# Fitting a nanobody to an SRPBCC family protein

An arginine on a surface loop marks this site on an SRPBCC family protein from Microbacterium. Nearby lie a helix and several strands.

Target: MNTYRAERDIQADPATVASIIVNIGELADWNPALIATRTNDRVAILDHPYSVSTRIPGRATLTYVQANADRIVWRLEAGGSVETGEWDLYPRGRETRVVHTMTHGGALFTLMQRAMAPVPTWRLDRLQQRAEARASSTGIS

Starting nanobody: QVQLQESGGGLVQPGGSLRLSCAASGSDSRIDGIGWYRQPPGKQREWVATIFRRGFLLYADSVKGRFAISRDNAKNTVYLQMNDLKPEDTAVYYCNARSRESGSWGQGTQVTVSS

Folding the sequences together gives this model.
């Protein structure tokens, strides 16, 4: 089992950041682990296994297993392997500190561990860009 | 477009309580979440709390444990119960409806906490 962690201070409120993380319909636009999702849902249904496309052949599912207070957790199953993706949101005034922890289990993800190590940082880079752009467009002027 | 009407603001002493309401009406745009923001005198607007359509709740640290956000789907109304109010909670409170790429704002309701 391999665990990868990254963190970022994002200049957006936690609601804006969370709205992007729970948007399963657009998740593939910024999560490099996904090619596509097969839904237009903008707010994921808890405990619902969404079909997704990855670079791993075969069926893959992504399920949001926790979405409360300051924490969002998903489970991605692909190729007999599993990822648990944790998102911890800490309000910091006008910013949000986001901690992303990615835990991998199963033989396929163990074989891919060097390729997977930068994924949390890549996700945070793209999340930050989207959240900060959205915060600028929704502010009171 | 969704139209939002805030109500429930007023003058209250420190330690007191108020309940704000945000009634949503208008066309059938899909709302992903409704949040409360506040603008204190002379300061920029700051986020307070949000409820997403699936029931996911978020609170700013400064109000956590004192404020509670809730939704009555039958009335299409979101409430902000504000308890143990402090002078620093004085602000104009706005509700914001989040939709696909934009948000709708109410006109605001004044909350004044004064000893």
């Amino acid at each position: 089992m391999n665990t990868y962690r990254a963190e970022r201070d994002i200049q957006a409120d936690p609601a804006t950041v969370a709205s992007i993380i729970v948007n399963i319909g657009e998740l593939a636009d910024w999560n490099p682990a996904l090619i596509a999702t097969r839904t237009n849902d903008r707010v994921a249904i808890l405990d619902h296994p969404y079909s997704v496309s990855t670079r791993i052949p075969g069926r893959a599912t992504l399920t949001y297993v926790q979405a409360n207070a300051d924490r969002i957790v998903w489970r991605l199953e692909a190729g007999g392997s599993v990822e648990t993706g944790e998102w911890d949101l800490y309000p910091r005034g006008r910013e949000t500190r986001v901690v992303h922890t990615m835990t991998h289990g199963g033989a396929l993800f163990t074989l891919m561990q060097r390729a997977m190590a930068p994924v949390p940082t890549w996700r945070l880079d793209r999340l930050q860009q989207r959240a900060e752009a959205r915060a600028s467009s929704t502010g009171i002027s | 477009q969704v139209q939002l009407q805030e109500s429930g603001g007023g003058l209250v002493q420190p330690g007191g309580s108020l309940r704000l309401s945000c009634a949503a009406s208008g066309s059938d745009s899909r709302i992903d979440g409704i949040g409360w923001y506040r603008q204190p005198p002379g300061k920029q607007r700051e986020w307070v709390a949000t409820i997403f359509r699936r029931g996911f709740l978020l609170y700013a640290d400064s109000v956590k444990g004192r404020f509670a956000i809730s939704r009555d789907n039958a009335k299409n109304t979101v409430y902000l119960q504000m308890n143990d109010l402090k002078p620093e909670d004085t602000a104009v409170y706005y509700c914001n409806a989040r939709s696909r790429e934009s948000g709708s704002w109410g006109q605001g309701t004044q909350v004044t906490v004064s000893s």

All structures and outcomes here are computed, and none has been tested experimentally. Numbering runs sequentially along each chain rather than by an antibody scheme. Every swap is in the nanobody, and each variant is compared with the template, the best design so far.

## CDR contacts along the target's loop and strands

If the template acquires R30→S in CDR1 and R54→N in CDR2, which way does predicted binding move?

Result: Upward, and this variant becomes the template. S30 keeps the backbone hydrogen bond to target R42. N54 stays against target V43, gives up I45, and shifts its hydrogen bond from the V43 backbone to that of A44. Shedding positive charge near R42 may help, but neither swap can be credited alone.

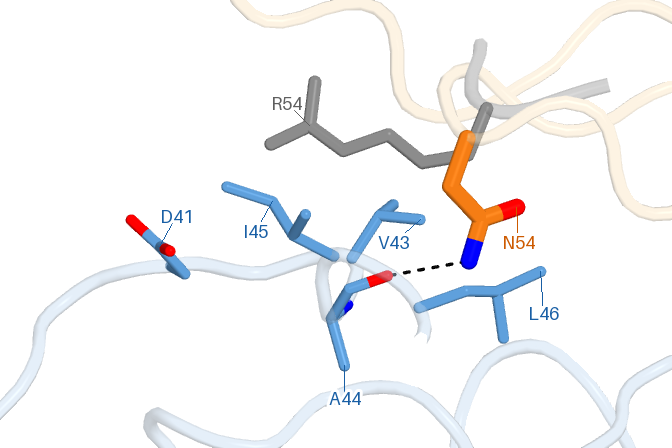
R54→N beside target V43, A44 and I45, with the old side chain gray, the new one orange and target residues blue. Each close-up shows one of several predicted models, with close polar atoms joined by dashes; the text counts only contacts that most of the models share.

Where do R53→E and L58→G, both in CDR2, belong: stronger binder, weaker binder or no change?

Result: Much weaker, by prediction. R53 had grazed target V43, and L58 lay lightly against P14, A15, A18 and D70. The variant has no reliable placement, so either the reversed charge or the lost leucine could be responsible.

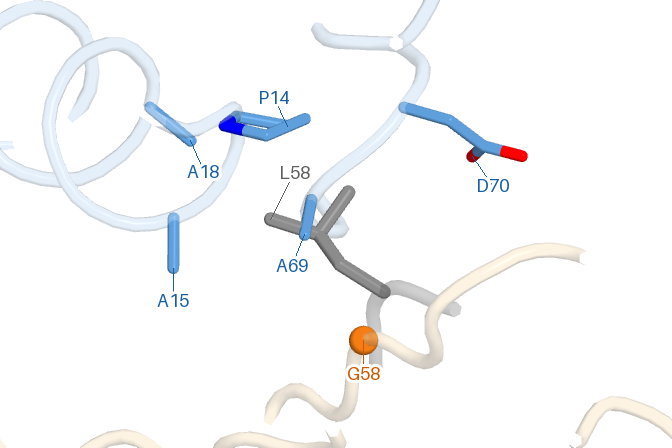
L58→G near target P14, A15, A18 and D70.

Do N54→F and the CDR3 swap R100→V make the binder less effective?

Result: Yes, far less in the model. F54 rests on target V43, A44 and I45 but cannot make asparagine's hydrogen bond to A44. V100 still meets target R42, while framework D61 leaves target P91. The missing hydrogen bond is a plausible cause, though not an isolated one.

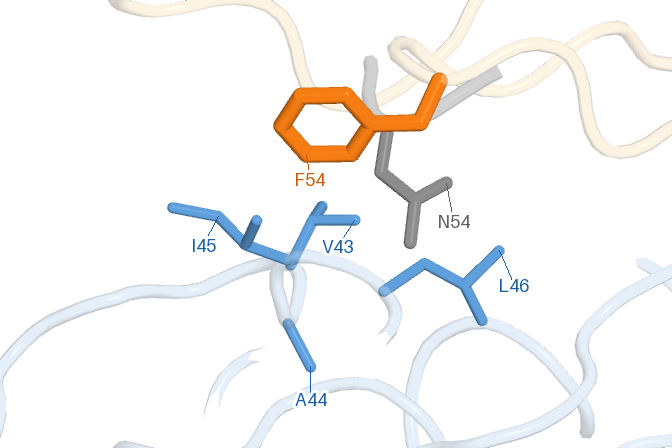
N54→F beside target V43, A44 and I45.

What would you expect from S30→Y with the CDR2 swap F56→W?

Result: Roughly unchanged predicted binding, so the template stays. Y30 trades the backbone hydrogen bond for packing against target R42. W56 keeps phenylalanine's contacts with target V22, A67, N68 and I72, adds A18, R71 and L89, and hydrogen-bonds to the N68 backbone. The wider contact brings no net gain in this pairing.

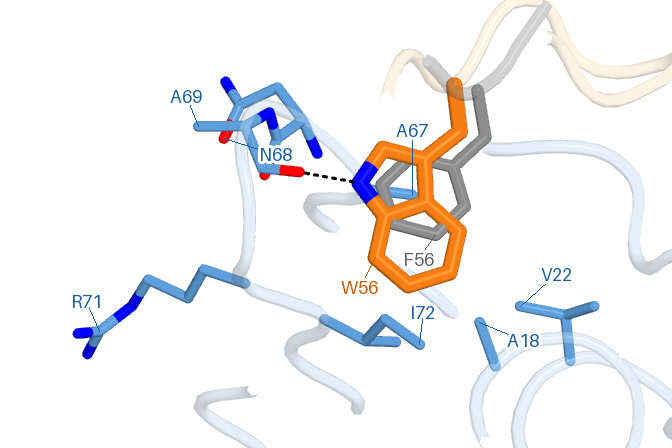
F56→W among target A18, V22, A67, N68, R71 and I72.

Are R53→I and the CDR3 swap G103→N worth keeping?

Result: No, predicted binding falls sharply. I53 sits more firmly on target V43, but N103 only brushes target T138, losing glycine's backbone hydrogen bond to S141. Binder D32 and R100 stop packing against target R42. New links from S29 to R42 and from R100 to target E26 apparently do not compensate.

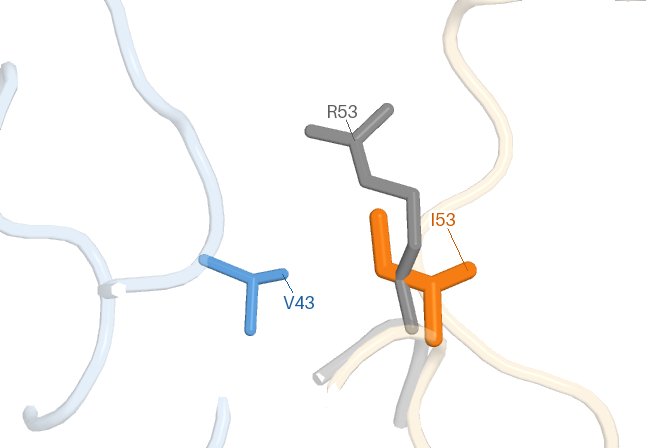
R53→I beside target V43.

## The patch around target I72, and CDR1

If the template takes F56→L alone, which way does predicted binding go?

Result: Up, and L56 joins the template. Leucine keeps the contacts with target A67, N68 and I72 and lets go of V22. A smaller hydrophobic side chain may settle more easily against these strands than an aromatic ring.

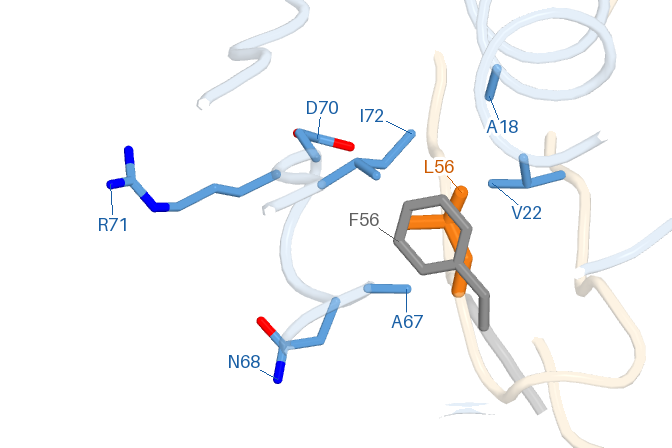
F56→L near target V22, A67, N68 and I72.

Is D28→V in CDR1 a case of stronger binding, weaker binding or no change?

Result: Stronger predicted binding, and V28 is carried forward. Neither residue touches the target consistently. Elsewhere, CDR3's R98 regains the salt bridge to target D13 seen in the starting design. The effect seems indirect, and the contacts do not show how it arises.

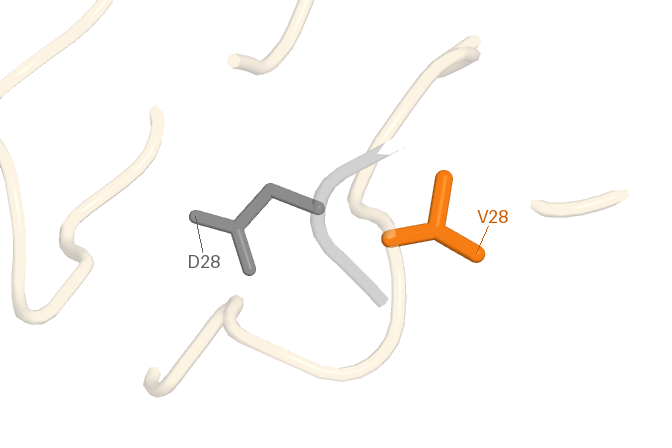
D28→V, with the old binder laid onto the new pose and no target residue close enough to draw.

Does L56→Q with the CDR3 swap R98→F make the binder less effective?

Result: Yes, predicted binding is far weaker, and no dependable pose emerges. L56 had covered target A67, N68 and I72, where glutamine would be more polar. R98 had paired with target D13, rested on A15 and hydrogen-bonded to T16, and phenylalanine can supply neither polar link. This pair cannot apportion the blame.

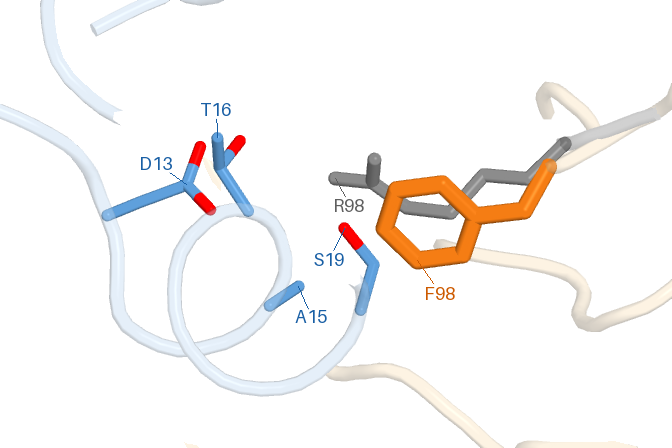
R98→F near target D13, A15 and T16, with the variant laid onto the earlier design's pose.

What should S30→D do to binding?

Result: Expect little change; the template keeps serine. D30 makes the same backbone hydrogen bond to target R42 and forms no salt bridge with it, which may be why the negative charge adds nothing.

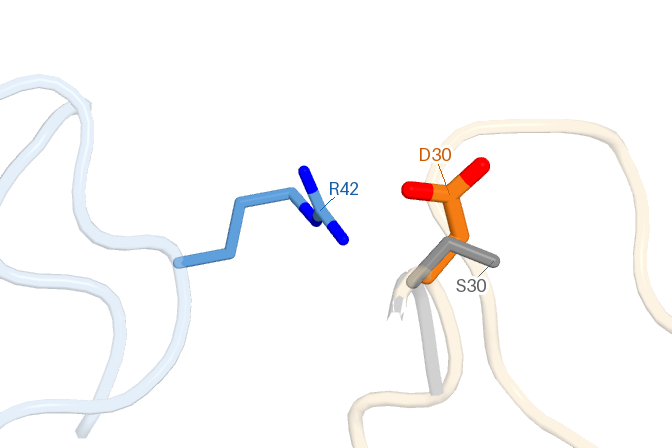
S30→D beside target R42.

Would the CDR1 pair S30→G and D32→E be worth adopting?

Result: No, modelled binding declines steeply. G30 loses its hold on target R42. E32 preserves aspartate's salt bridge to R42 and its contact with R42 and V43, but the bridge from binder R98 to target D13 disappears. A floppier loop or the longer acid may disturb the fit.

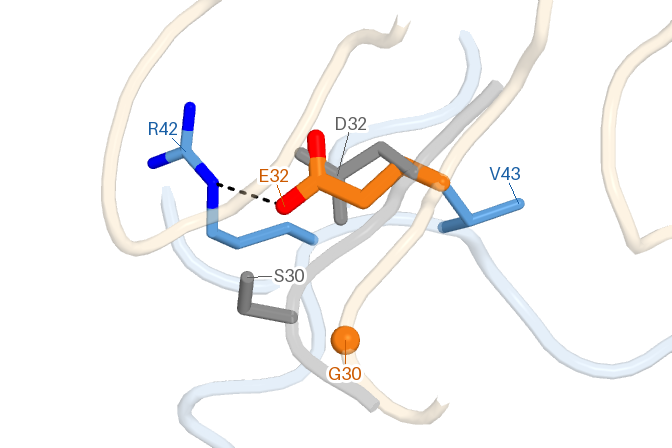
D32→E and S30→G beside target R42 and V43.

## The target helix and its neighbours

If the template gains L57→F and L58→I in CDR2, where does predicted binding head?

Result: Downward. F57 leans on target A69, where leucine had only skimmed A69 and D70. I58 meets target P14 in place of A15 and D70. Isoleucine branches nearer the backbone, which may spoil the fit, though F57 could contribute.

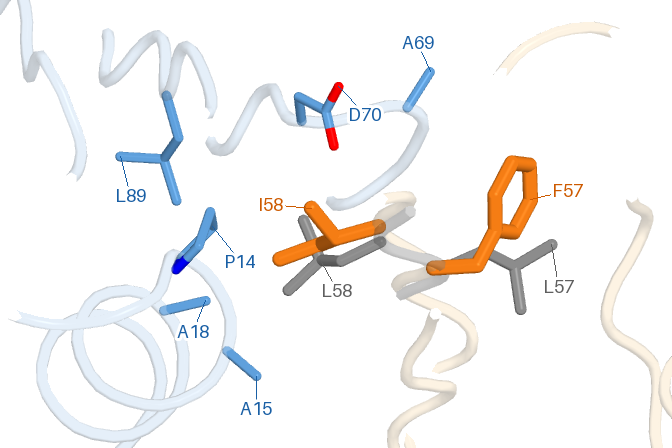
L58→I and L57→F near target P14, A15, A69 and D70.

How would you classify F52→M in CDR2 with R98→W: stronger, weaker or unchanged?

Result: Much weaker in the prediction, with no trustworthy pose. F52 had spread its ring across target A15, A18 and S19, and R98 had engaged D13, A15 and T16. Flexible methionine may cover the helix poorly, or tryptophan may be too bulky beside it.

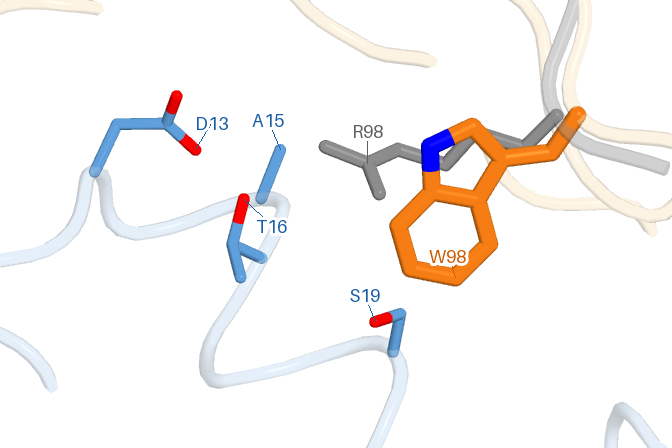
R98→W near target D13, A15 and T16, with the variant laid onto the earlier design's pose.

Does R100→N make the binder less effective?

Result: No, it is predicted to be about equally effective, and the template stays. R100 lies against target R42, bringing like charges together. N100 keeps the contact without the charge, so that repulsion seems to cost little overall.

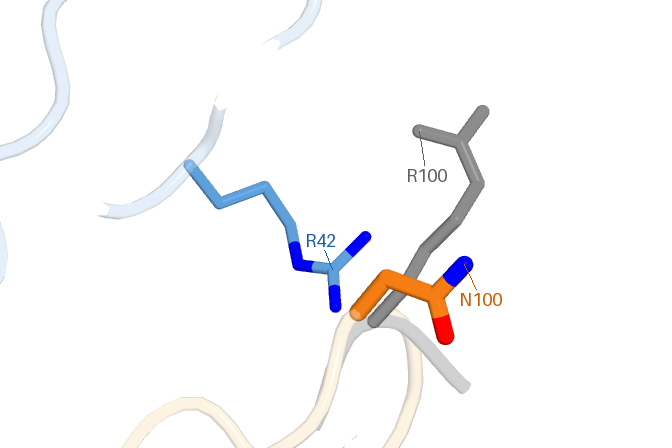
R100→N beside target R42.

What would you expect from L57→I with R100→K?

Result: Stronger predicted binding, and both swaps enter the template. I57 just reaches target D70 and no longer A69. K100 still lies on target R42, without the close approach of like charges. Since asparagine also removes that approach to no benefit, charge relief alone is an unlikely explanation, and the credit remains unassigned.

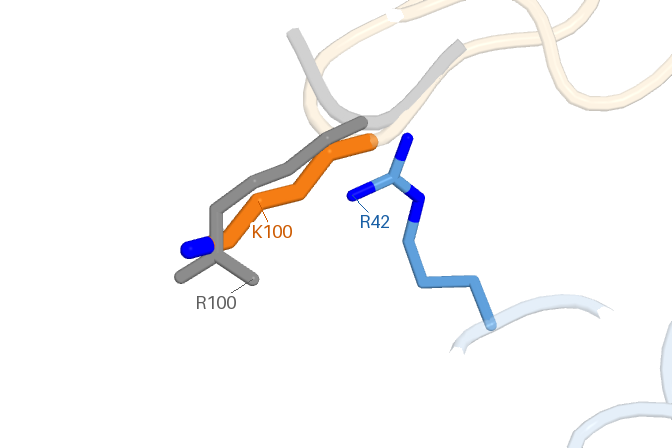
R100→K beside target R42.

Do the CDR2 swaps G55→R and Y59→K earn a place?

Result: No, predicted binding declines. R55 adds a faint contact with target L46 to glycine's with A67. K59 skims target D70 and P91 as tyrosine did, and framework W47 gains P91. These small shifts do not explain the drop, although glycine may help CDR2 turn.

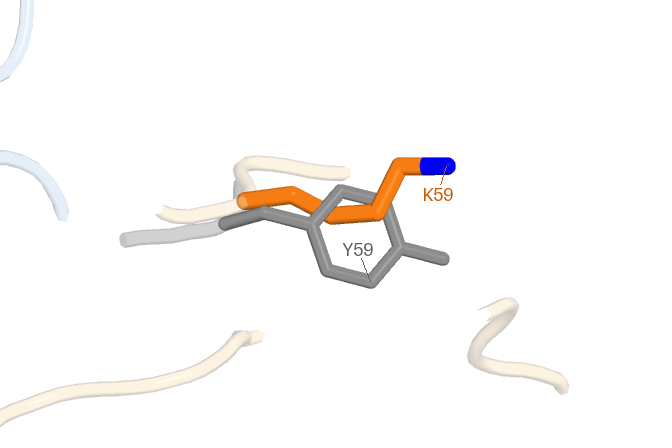
Y59→K, with no target residue close enough to draw.

With R53→S and R98→V, which way does predicted binding move?

Result: It stays about level, and the template is retained. S53 loosens the contact with target V43. V98 gives up target D13, A15 and T16 and merely grazes S19. Binder F52 gains target V22, while K100 leaves target R42. At least in this combination, the D13 salt bridge appears dispensable.

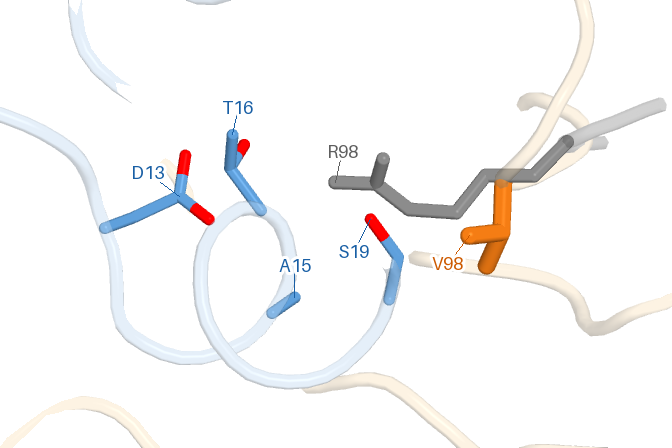
R98→V near target D13, A15, T16 and S19.

Which bin takes R98→F alone: stronger, weaker or no change?

Result: Far weaker, by prediction. F98 loses arginine's links to target D13, A15 and T16 and finds no steady replacement. Valine loses them too yet is tolerated alongside S53, so the bulky ring is the likelier trouble. That could also account for the earlier variants carrying F98 or W98.

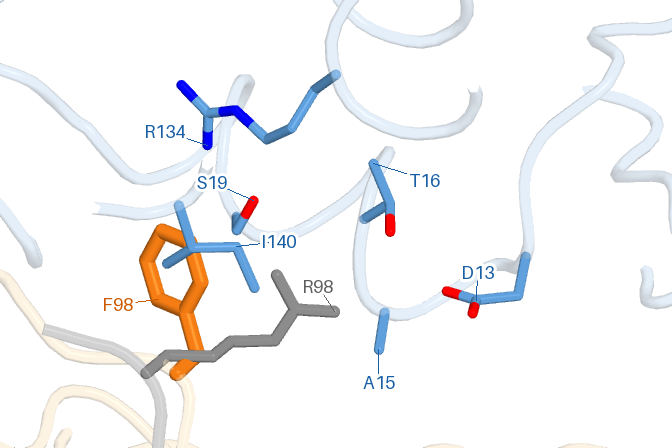
R98→F near target D13, A15, T16 and S19.

Does G55→Q with L58→I make the binder less effective?

Result: Yes, far less in the model. Q55 brushes target A67 as glycine did. I58 keeps target P14 but loses A15 and D70, while framework Q44 gains a hydrogen bond to target R94. Both positions have changed in other weaker variants, but never alone, so either could be responsible.

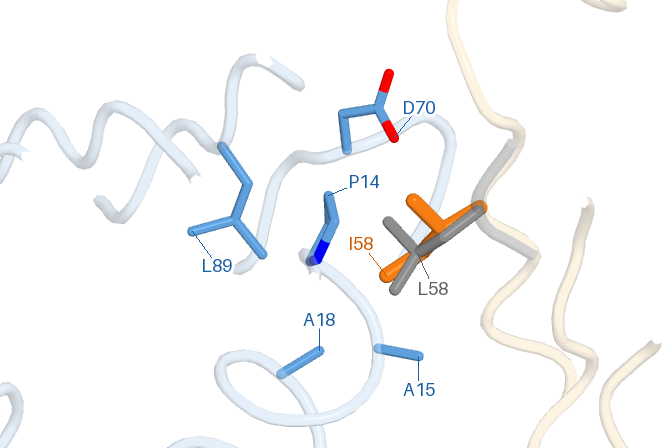
L58→I near target P14, A15 and D70.

## The whole interface

The best design carries D28→V, R30→S, R54→N, F56→L, L57→I and R100→K. It is predicted to bind far better than the start, with a confidently modelled interface.

Final nanobody: QVQLQESGGGLVQPGGSLRLSCAASGSVSSIDGIGWYRQPPGKQREWVATIFRNGLILYADSVKGRFAISRDNAKNTVYLQMNDLKPEDTAVYYCNARSKESGSWGQGTQVTVSS

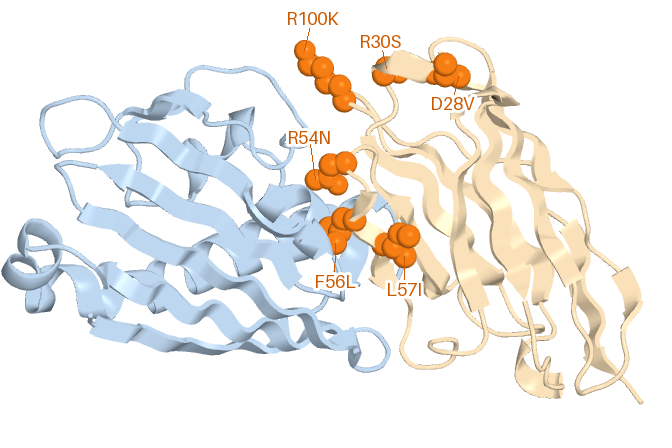
The final complex, with the target pale blue, the binder pale orange and side chains that differ from the start as orange spheres.

The predictions favor hydrophobic cover for the target's P14–S19 helix, supplied by binder W47, F52 and L58. Against target A67, N68 and I72, they prefer leucine at binder position 56 to phenylalanine. Beside the helix, binder R98 pairs with target D13 and T16, though valine is tolerated in one combination. At the edge, binder K64 forms a salt bridge with target D70.

At the target's R42–A44 loop, the favored design offers a short acid at 32, a backbone hydrogen bond from serine at 30 and an asparagine at 54 that bonds to the A44 backbone. Valine at 28 helps without steady contact, and I57 and K100 help as a pair.

The clearest thing the predictions disfavor is an aromatic ring at binder position 98. Replacing G55 or L58 also looks risky, as does the G30 and E32 combination, though that evidence comes only from paired swaps.